Changes to a nanobody against a fimbria/pilus periplasmic chaperone

The target is a fimbria/pilus periplasmic chaperone from Enterobacterales: MKKTSIYTFFVLTLLNSEYSSAAIALDRTRAIYEEGTKAISLKISNESNQLPYLAQAWIEDENFNKVTKPLLITPPIQRIEPGSKSMIRISSLPEVKDLPQDRETLFYFNLREIPPRSDKPNIMQIALQTRIKLFYRPSSIMTDSGKPWQNKLILTKEKNGYTVENPTGYYITIPDIQSYN

The starting nanobody (VHH), numbered sequentially along its chain: QVQLQESGGGLVQAGGSLRLSCAASGGSISNYALAWFRQAPGKAREFAAGILLDDFRIDYEDSVKGRFTISRDNAKNTMYLQMNSLKPEDTAVYYCAAVPYNEVEPDNLFGNADYWGKGTQVTVSS

Modelled complex:
């Protein structure tokens, strides 16, 4: 009896650890803004079936400073009813022409939820935030659809490892590299 | 840059009412969380009322709750504070303030105001 109750409680505790998910969900884990595009639309949803939430959005530069140019968020805040979906639009301003034209520029897109007011005393409400990479891609470096760019990396074997050269204008993510001698 | 101008202050007897207005120019108030702060003589400026989108989040300082009503009219680019059942302790300079939505913090919705009006005097006589 006592041992069985303890083990059952621990199993239930482990299963509950997954449900600290955001009420406002975003449809992607990275965004790419290609030059010449009028806007990109990011889909968001309120995963709460009971409460409305505000969705707050903003852009940061690569150093995590909040910026309002050269990319613009519309709307910067909105109410989303329970179970409902909406969109956030990112558009460019003329200042995108001041960005490097031979490589992508890294920004961050942020989405934070603001919960409704709680009437319960001594309750701390959690406001989860999603931050994803947002790349601005100039037209001068765009590739044909479907062509792999990853094979353009130049690996030079050295005595104690490899030197990686990236001659492209694209950001890369290098997953775990196999151990070398 | 948004610019804010208060109006509607004045002298009123205790138990009376006033309606303050905060007109904005140089930007749309639809892009801001809005608040009223007040500063009584010899005291620090304190939060009185705030509005984040129309009726989603409206907060009042406890001493004004039930007597003051904040509202906004995005078409007129104006925020209002209806003050009823005024007391002598409501005597203060009232400031409107604006927080850009990207500067709103969930644990202090109105604390990062960068844009302020010049204030309007409200005096409540006993």
């Amino acid at each position: 009896m006592k041992k069985t109750s303890i083990y059952t409680f621990f199993v239930l505790t482990l299963l509950n650890s997954e449900y600290s998910s955001a009420a406002i969900a975003l449809d992607r884990t990275r965004a790419i803004y290609e030059e010449g595009t009028k806007a990109i639309s990011l889909k968001i949803s309120n995963e709460s079936n009971q409460l409305p939430y505000l969705a707050q959005a903003w852009i940061e530069d690569e150093n995590f400073n909040k910026v309002t140019k050269p990319l613009l968020i519309t709307p910067p805040i909105q109410r989303i009813e329970p179970g409902s979906k909406s969109m956030i639009r990112i558009s460019s301003l003329p200042e995108v022409k001041d960005l490097p034209q031979d490589r992508e520029t890294l920004f961050y897109f942020n989405l934070r939820e603001i919960p409704p007011r709680s009437d319960k005393p001594n309750i701390m409400q959690i406001a989860l935030q999603t931050r994803i990479k947002l790349f601005y891609r100039p037209s001068s470096i765009m590739t044909d659809s479907g062509k792999p760019w990853q094979n353009k990396l130049i690996l030079t074997k050295e005595k104690n490892g490899y030197t990686v050269e990236n001659p492209t204008g694209y950001y890369i993510t290098i997953p775990d590299i196999q151990s070398y001698n | 840059q948004v610019q804010l101008q208060e109006s509607g202050g004045g002298l009123v007897q205790a138990g009376g009412s006033l309606r303050l207005s905060c007109a904005a120019s140089g930007g749309s108030i639809s892009n801001y969380a809005l608040a009223w702060f007040r500063q009584a003589p010899g005291k620090a400026r304190e939060f009185a009322a705030g509005i984040l989108l129309d009726d989603f989040r409206i907060d009042y300082e406890d001493s004004v709750k039930g007597r003051f009503t904040i509202s906004r009219d995005n078409a007129k680019n104006t925020m209002y504070l209806q003050m009823n059942s005024l007391k002598p302790e409501d005597t203060a300079v009232y400031y409107c303030a604006a927080v850009p939505y990207n500067e709103v913090e969930p644990d202090n919705l109105f604390g990062n105001a960068d844009y302020w009006g010049k204030g309007t005097q409200v005096t409540v006589s006993s």

All structures and binding outcomes here are computed predictions, with no experimental measurement behind them.

1. If the binder takes on R57A, its engagement with the target is predicted to be impaired. In the starting design, our first template, this CDR2 arginine hydrogen-bonds to the backbone of target P115 and lies against P116 and R117. Alanine cannot reach that far, which may be why the variant has no reliable binding pose.

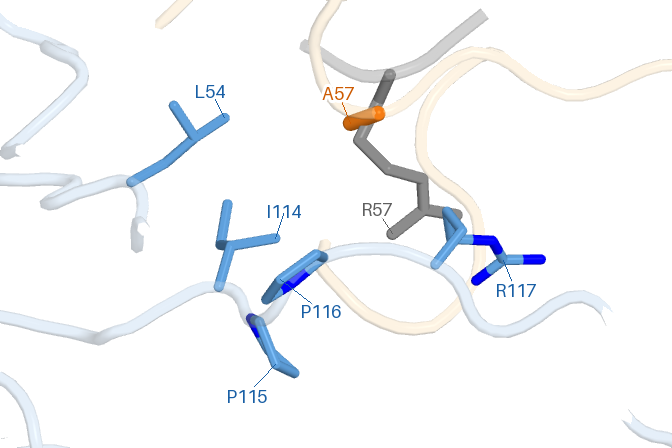
R57A, with the old side chain gray, the new one orange and target residues, including P115, P116 and R117, blue. Here and below, any dashes link polar atoms that lie close in one sampled model; some don't hold up in repeat predictions, and the text doesn't count them.

2. As a variant of the template, S28T is predicted to bind about equally well. Neither serine nor threonine makes a lasting target contact from this CDR1 position, and the template keeps S28.

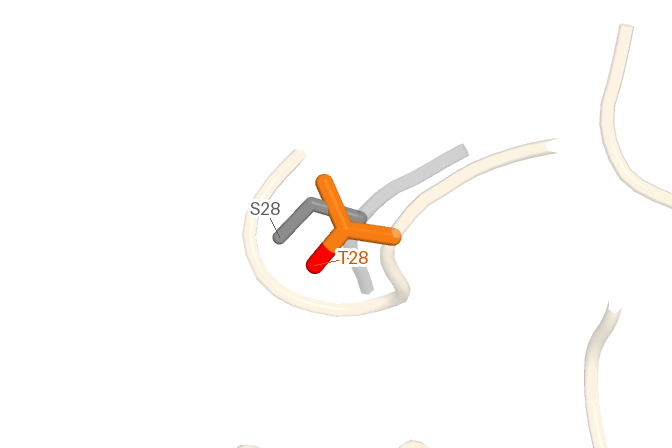
S28T, with no target residue near enough to be drawn.

3. Should Y101W be made, predicted recognition of the target improves greatly. Both residues lie against target P76 and I77 from CDR3 and make a backbone hydrogen bond to target Q56. Since the partners are unchanged, the larger indole presumably covers this nonpolar patch better. This variant becomes the template.

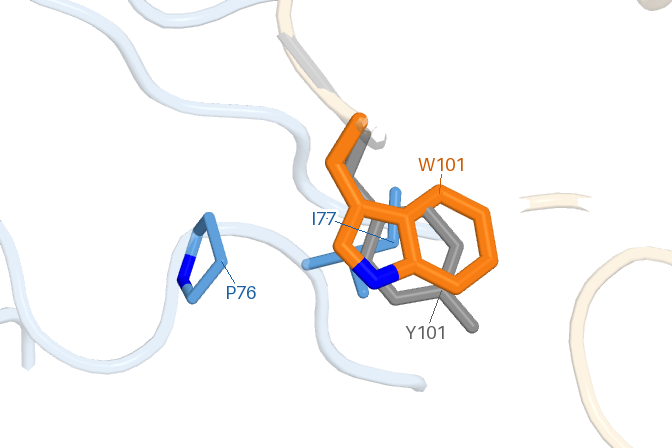
Y101W beside target P76 and I77.

4. With F56I, the binder's engagement is expected to weaken. In CDR2, F56 rests against target P52, Y53, L54, R79, P115 and P116. Isoleucine loses P115 but adds a main-chain hydrogen bond with target R117. Elsewhere, binder D54 gains a salt bridge to target R79, while binder N102 loses contact with target W58. The losses apparently outweigh the gains, and the template stands.

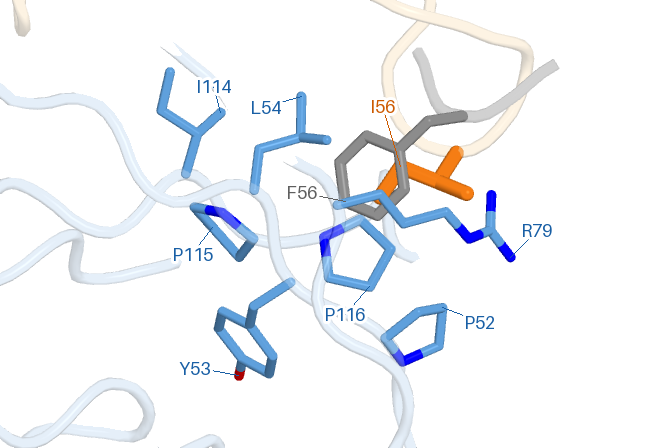
F56I among target P52, L54, R79, P115 and P116.

5. The R57L/W101I variant is a far weaker binder in the prediction, and cannot be placed reliably on the target. Leucine cannot supply the arginine's hydrogen bond to target P115, and isoleucine offers target P76 and I77 less surface than tryptophan. Either change could be responsible, and neither is kept.

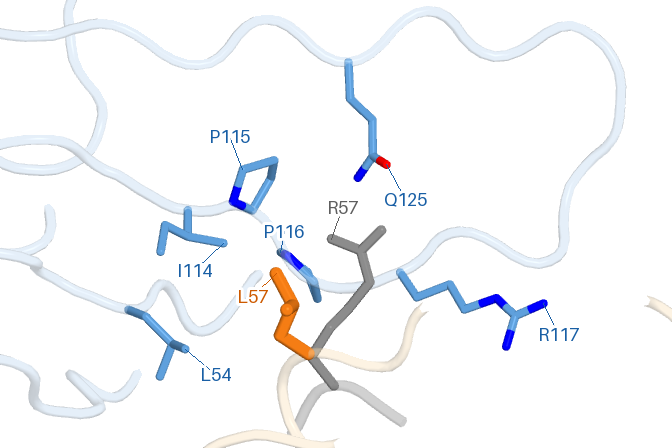
R57L near target I114, P115, P116 and R117.

6. Should W101L be made, modelled recognition deteriorates sharply. Leucine still reaches target P76 and I77, but the backbone bond to target Q56 goes. The rest of CDR3 seems to shift, as binder N102, V104 and P106 lose their respective contacts with target W58, R112 and A127. New contacts from binder D55 to target R79 and binder P106 to target I114 do not compensate.

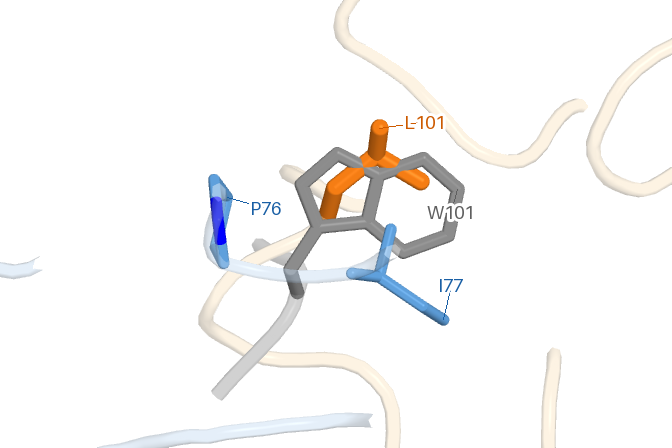
W101L beside target P76 and I77.

7. If the binder takes on A33I/W101Y, its predicted engagement is severely impaired, and no dependable pose emerges. Tyrosine undoes the gain seen with tryptophan at target P76 and I77. Yet the starting design docks with that tyrosine, so the bulkier residue at CDR1 position 33 probably does further harm, although A33 has no stable target contact.

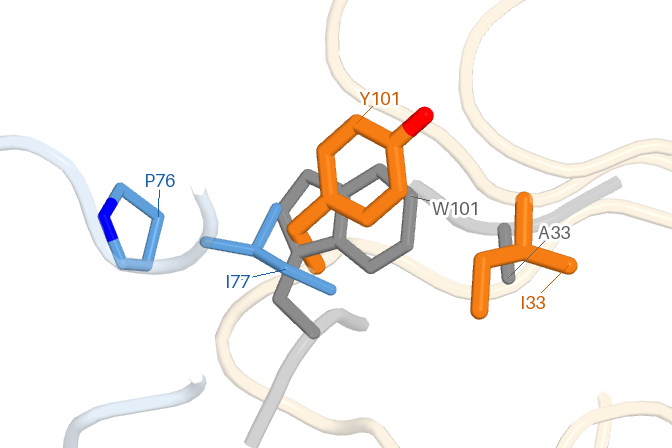
A33I/W101Y, with target P76 and I77.

8. Relative to the template, L52V/F56Y is a much weaker predicted binder. Binder L52 in CDR2 sits against target L54 and I114, whereas the shorter valine only grazes target L54 and I77. Binder Y56 gains a hydrogen bond to the backbone of target P52 but loses target Y53 and P115. Packing thins at both positions, so the cost cannot be assigned to one.

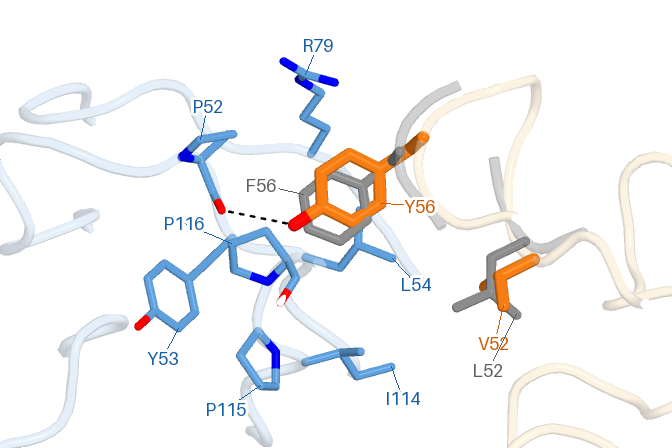
L52V/F56Y among target P52, Y53, L54, I114 and P115.

9. With W101M/V104T, recognition is expected to deteriorate greatly, and the binder finds no convincing pose. Flexible methionine replaces the ring over target P76 and I77. Threonine adds a hydroxyl at a CDR3 position whose backbone bonds to target Q56 and R112. Either change might unsettle the loop.

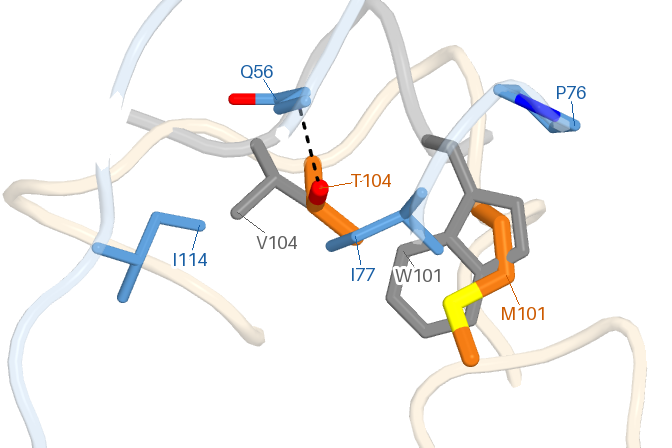
W101M/V104T near target Q56, P76, I77 and I114.

10. If the binder takes on L52I, its computed engagement is badly impaired. Isoleucine loses target I114 and only brushes target L54, although binder F56 picks up I114 and binder D55 pairs with target R79. The two side chains are isomers, so shape probably matters here: branching close to the backbone seems to fit poorly.

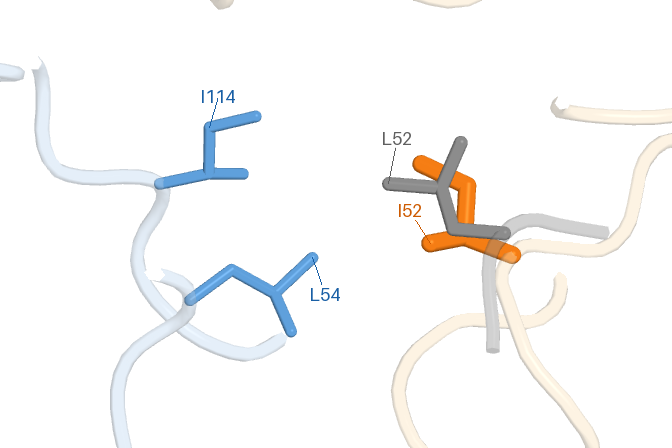
L52I beside target L54 and I114.

11. As a variant of the template, F56Q is predicted to bind more weakly. Glutamine hydrogen-bonds to target R79 and keeps target L54, but gives up target P52, Y53, P115 and P116. A polar bond seems a poor trade for covering this proline-rich surface.

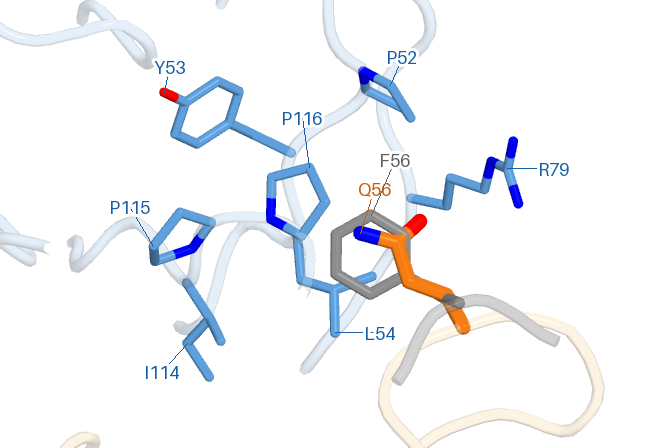
F56Q among target P52, L54, R79 and P116.

12. Should W101Q be made, predicted recognition falls steeply, leaving no trustworthy pose. Glutamine has a side-chain NH, as tryptophan does, but lacks the broad nonpolar face that target P76 and I77 appear to prefer.

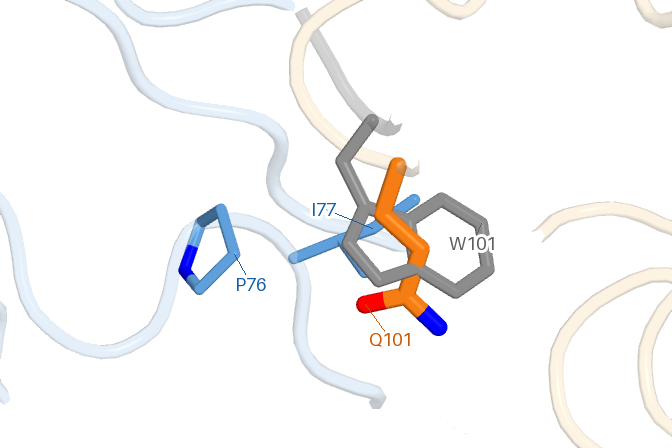
W101Q beside target P76 and I77.

13. With L52P/F56L, engagement is expected to be greatly impaired. Proline loses the leucine's hold on target L54 and I114 and may distort CDR2, while binder L56 keeps the phenylalanine's partners except target P115. Binder D54 and D55 gain salt bridges to target R79, and binder R57 meets target P116, but these additions do not rescue the pair.

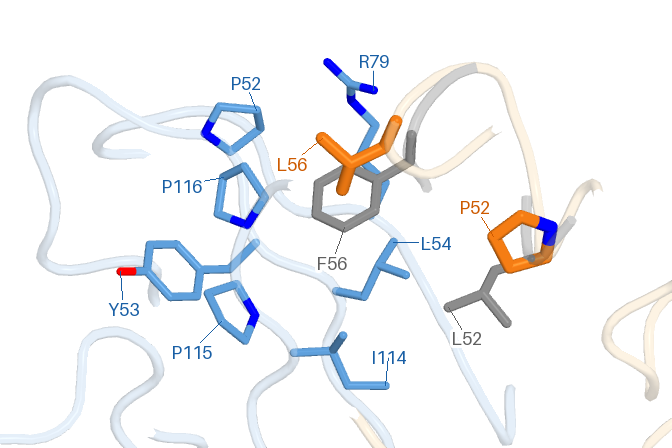
L52P/F56L among target L54, R79, I114 and P115.

14. The F56I/N102L variant is a stronger predicted binder and becomes the template. In CDR3, L102 keeps the asparagine's backbone bond to target K66 and its contact with target W58, and now also packs against K66. Binder I56 loses target R79 and P115 but bonds to the main chain of target R117, while binder L53, D54 and D55 take up R79. Because F56I alone does worse, the gain points to N102L, at least alongside I56. Leucine plausibly suits the target's indole ring and the aliphatic stem of its lysine.

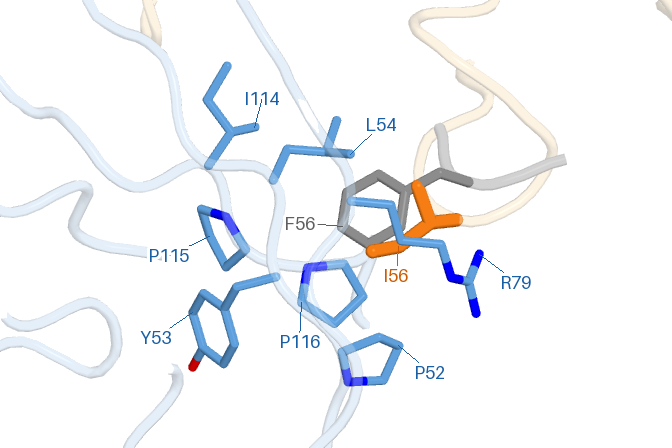
F56I among target P52, Y53, L54, R79 and P116.

15. Should P106W/A113M be made, modelled recognition improves, and both CDR3 changes enter the template. Binder P106 touches target R112 and A127, and tryptophan extends that to I114, P115 and Q125. Binder R57 also gains target I114 and a hydrogen bond to Q125. In exchange, binder V104 and E105 lose their bonds to target R112, and binder I56 leaves target Y53. Neither residue at binder position 113 makes a lasting contact, so W106 is the likelier cause, though it is not tested alone.

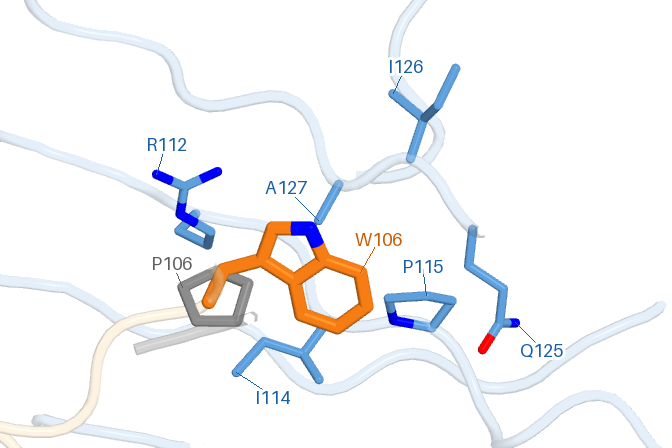
P106W among target R112, I114, P115, Q125 and A127.

16. If the binder takes on I58T/W101Y, predicted engagement is severely impaired, with no reliable pose. Binder I58 in CDR2 only skims target R117, while W101 covers target P76 and I77. The earlier comparison of tyrosine with tryptophan makes the smaller ring a suspect, but threonine may contribute.

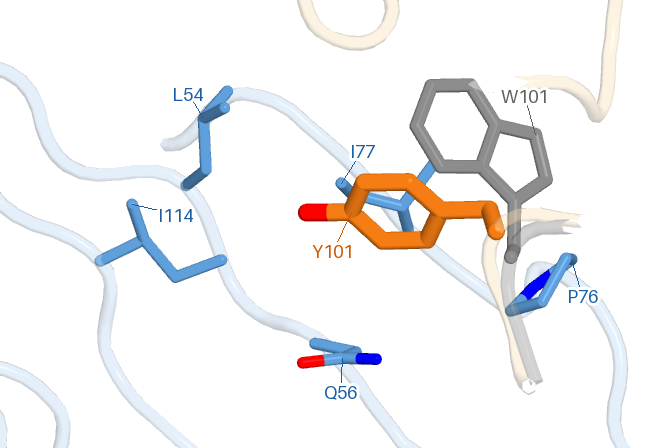
W101Y laid onto the earlier design's pose, near target Q56, P76 and I77.

17. Against the template, I56F/W106P is a far weaker predicted binder, with no settled placement. Proline removes the ring that spans target R112, I114, P115, Q125 and A127, and phenylalanine adds bulk where isoleucine meets target P52, L54, R79 and P116. Both restored residues dock in earlier templates, so the contacts do not explain so large a drop; their effect may depend on binder L102 or M113.

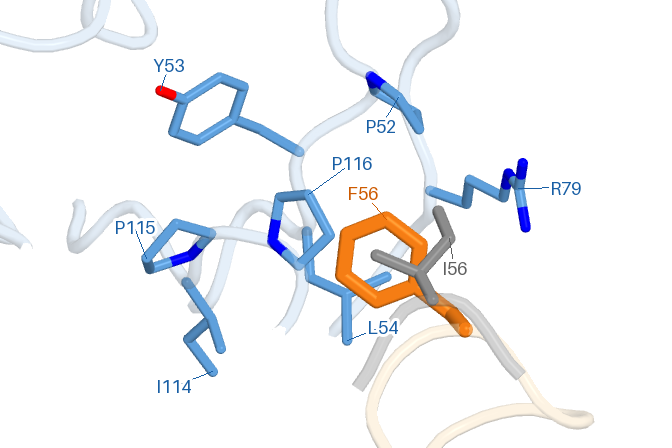
I56F among target P52, L54, R79 and P116.

The best design is variant 15, which carries F56I/Y101W/N102L/P106W/A113M and is predicted to bind far better than the start, with a confidently modelled interface: QVQLQESGGGLVQAGGSLRLSCAASGGSISNYALAWFRQAPGKAREFAAGILLDDIRIDYEDSVKGRFTISRDNAKNTMYLQMNSLKPEDTAVYYCAAVPWLEVEWDNLFGNMDYWGKGTQVTVSS

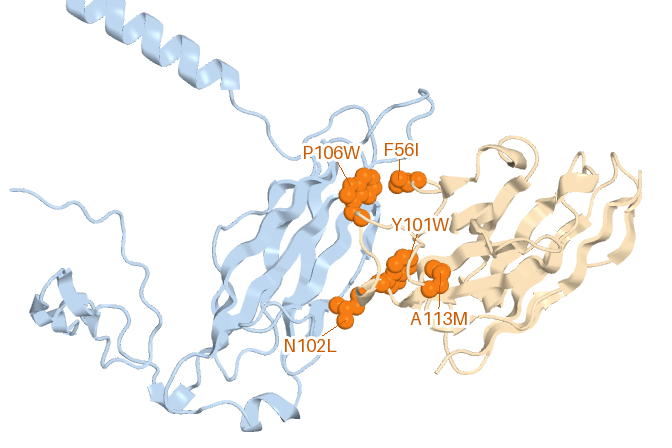
The final complex, with the target pale blue, the binder pale orange and side chains that differ from the start as orange spheres.

The predictions favor an interface carried by CDR2 and CDR3, with well-fitted nonpolar side chains around a few backbone hydrogen bonds. In CDR3, the clearest preference is tryptophan at 101, over target P76 and I77. The favored combinations also have leucine at 102, against target W58 and K66, and tryptophan at 106, across the patch around target I114 and Q125. The backbones of binder W101 and V104 hold target Q56, and binder E105 pairs with target K66.

In CDR2, the predictions favor leucine at 52 for target L54 and I114, and arginine at 57 for the backbone of target P115. Position 56 does best with a nonpolar residue: phenylalanine in the earlier templates, isoleucine in the company of binder L102. Binder L53, D54 and D55 surround target R79, though salt bridges there also appear in poorer variants and are not enough by themselves. The changes to avoid, on these predictions, are smaller or polar residues at binder position 101, beta-branched residues or proline at 52, polar groups at 56 and truncation of R57.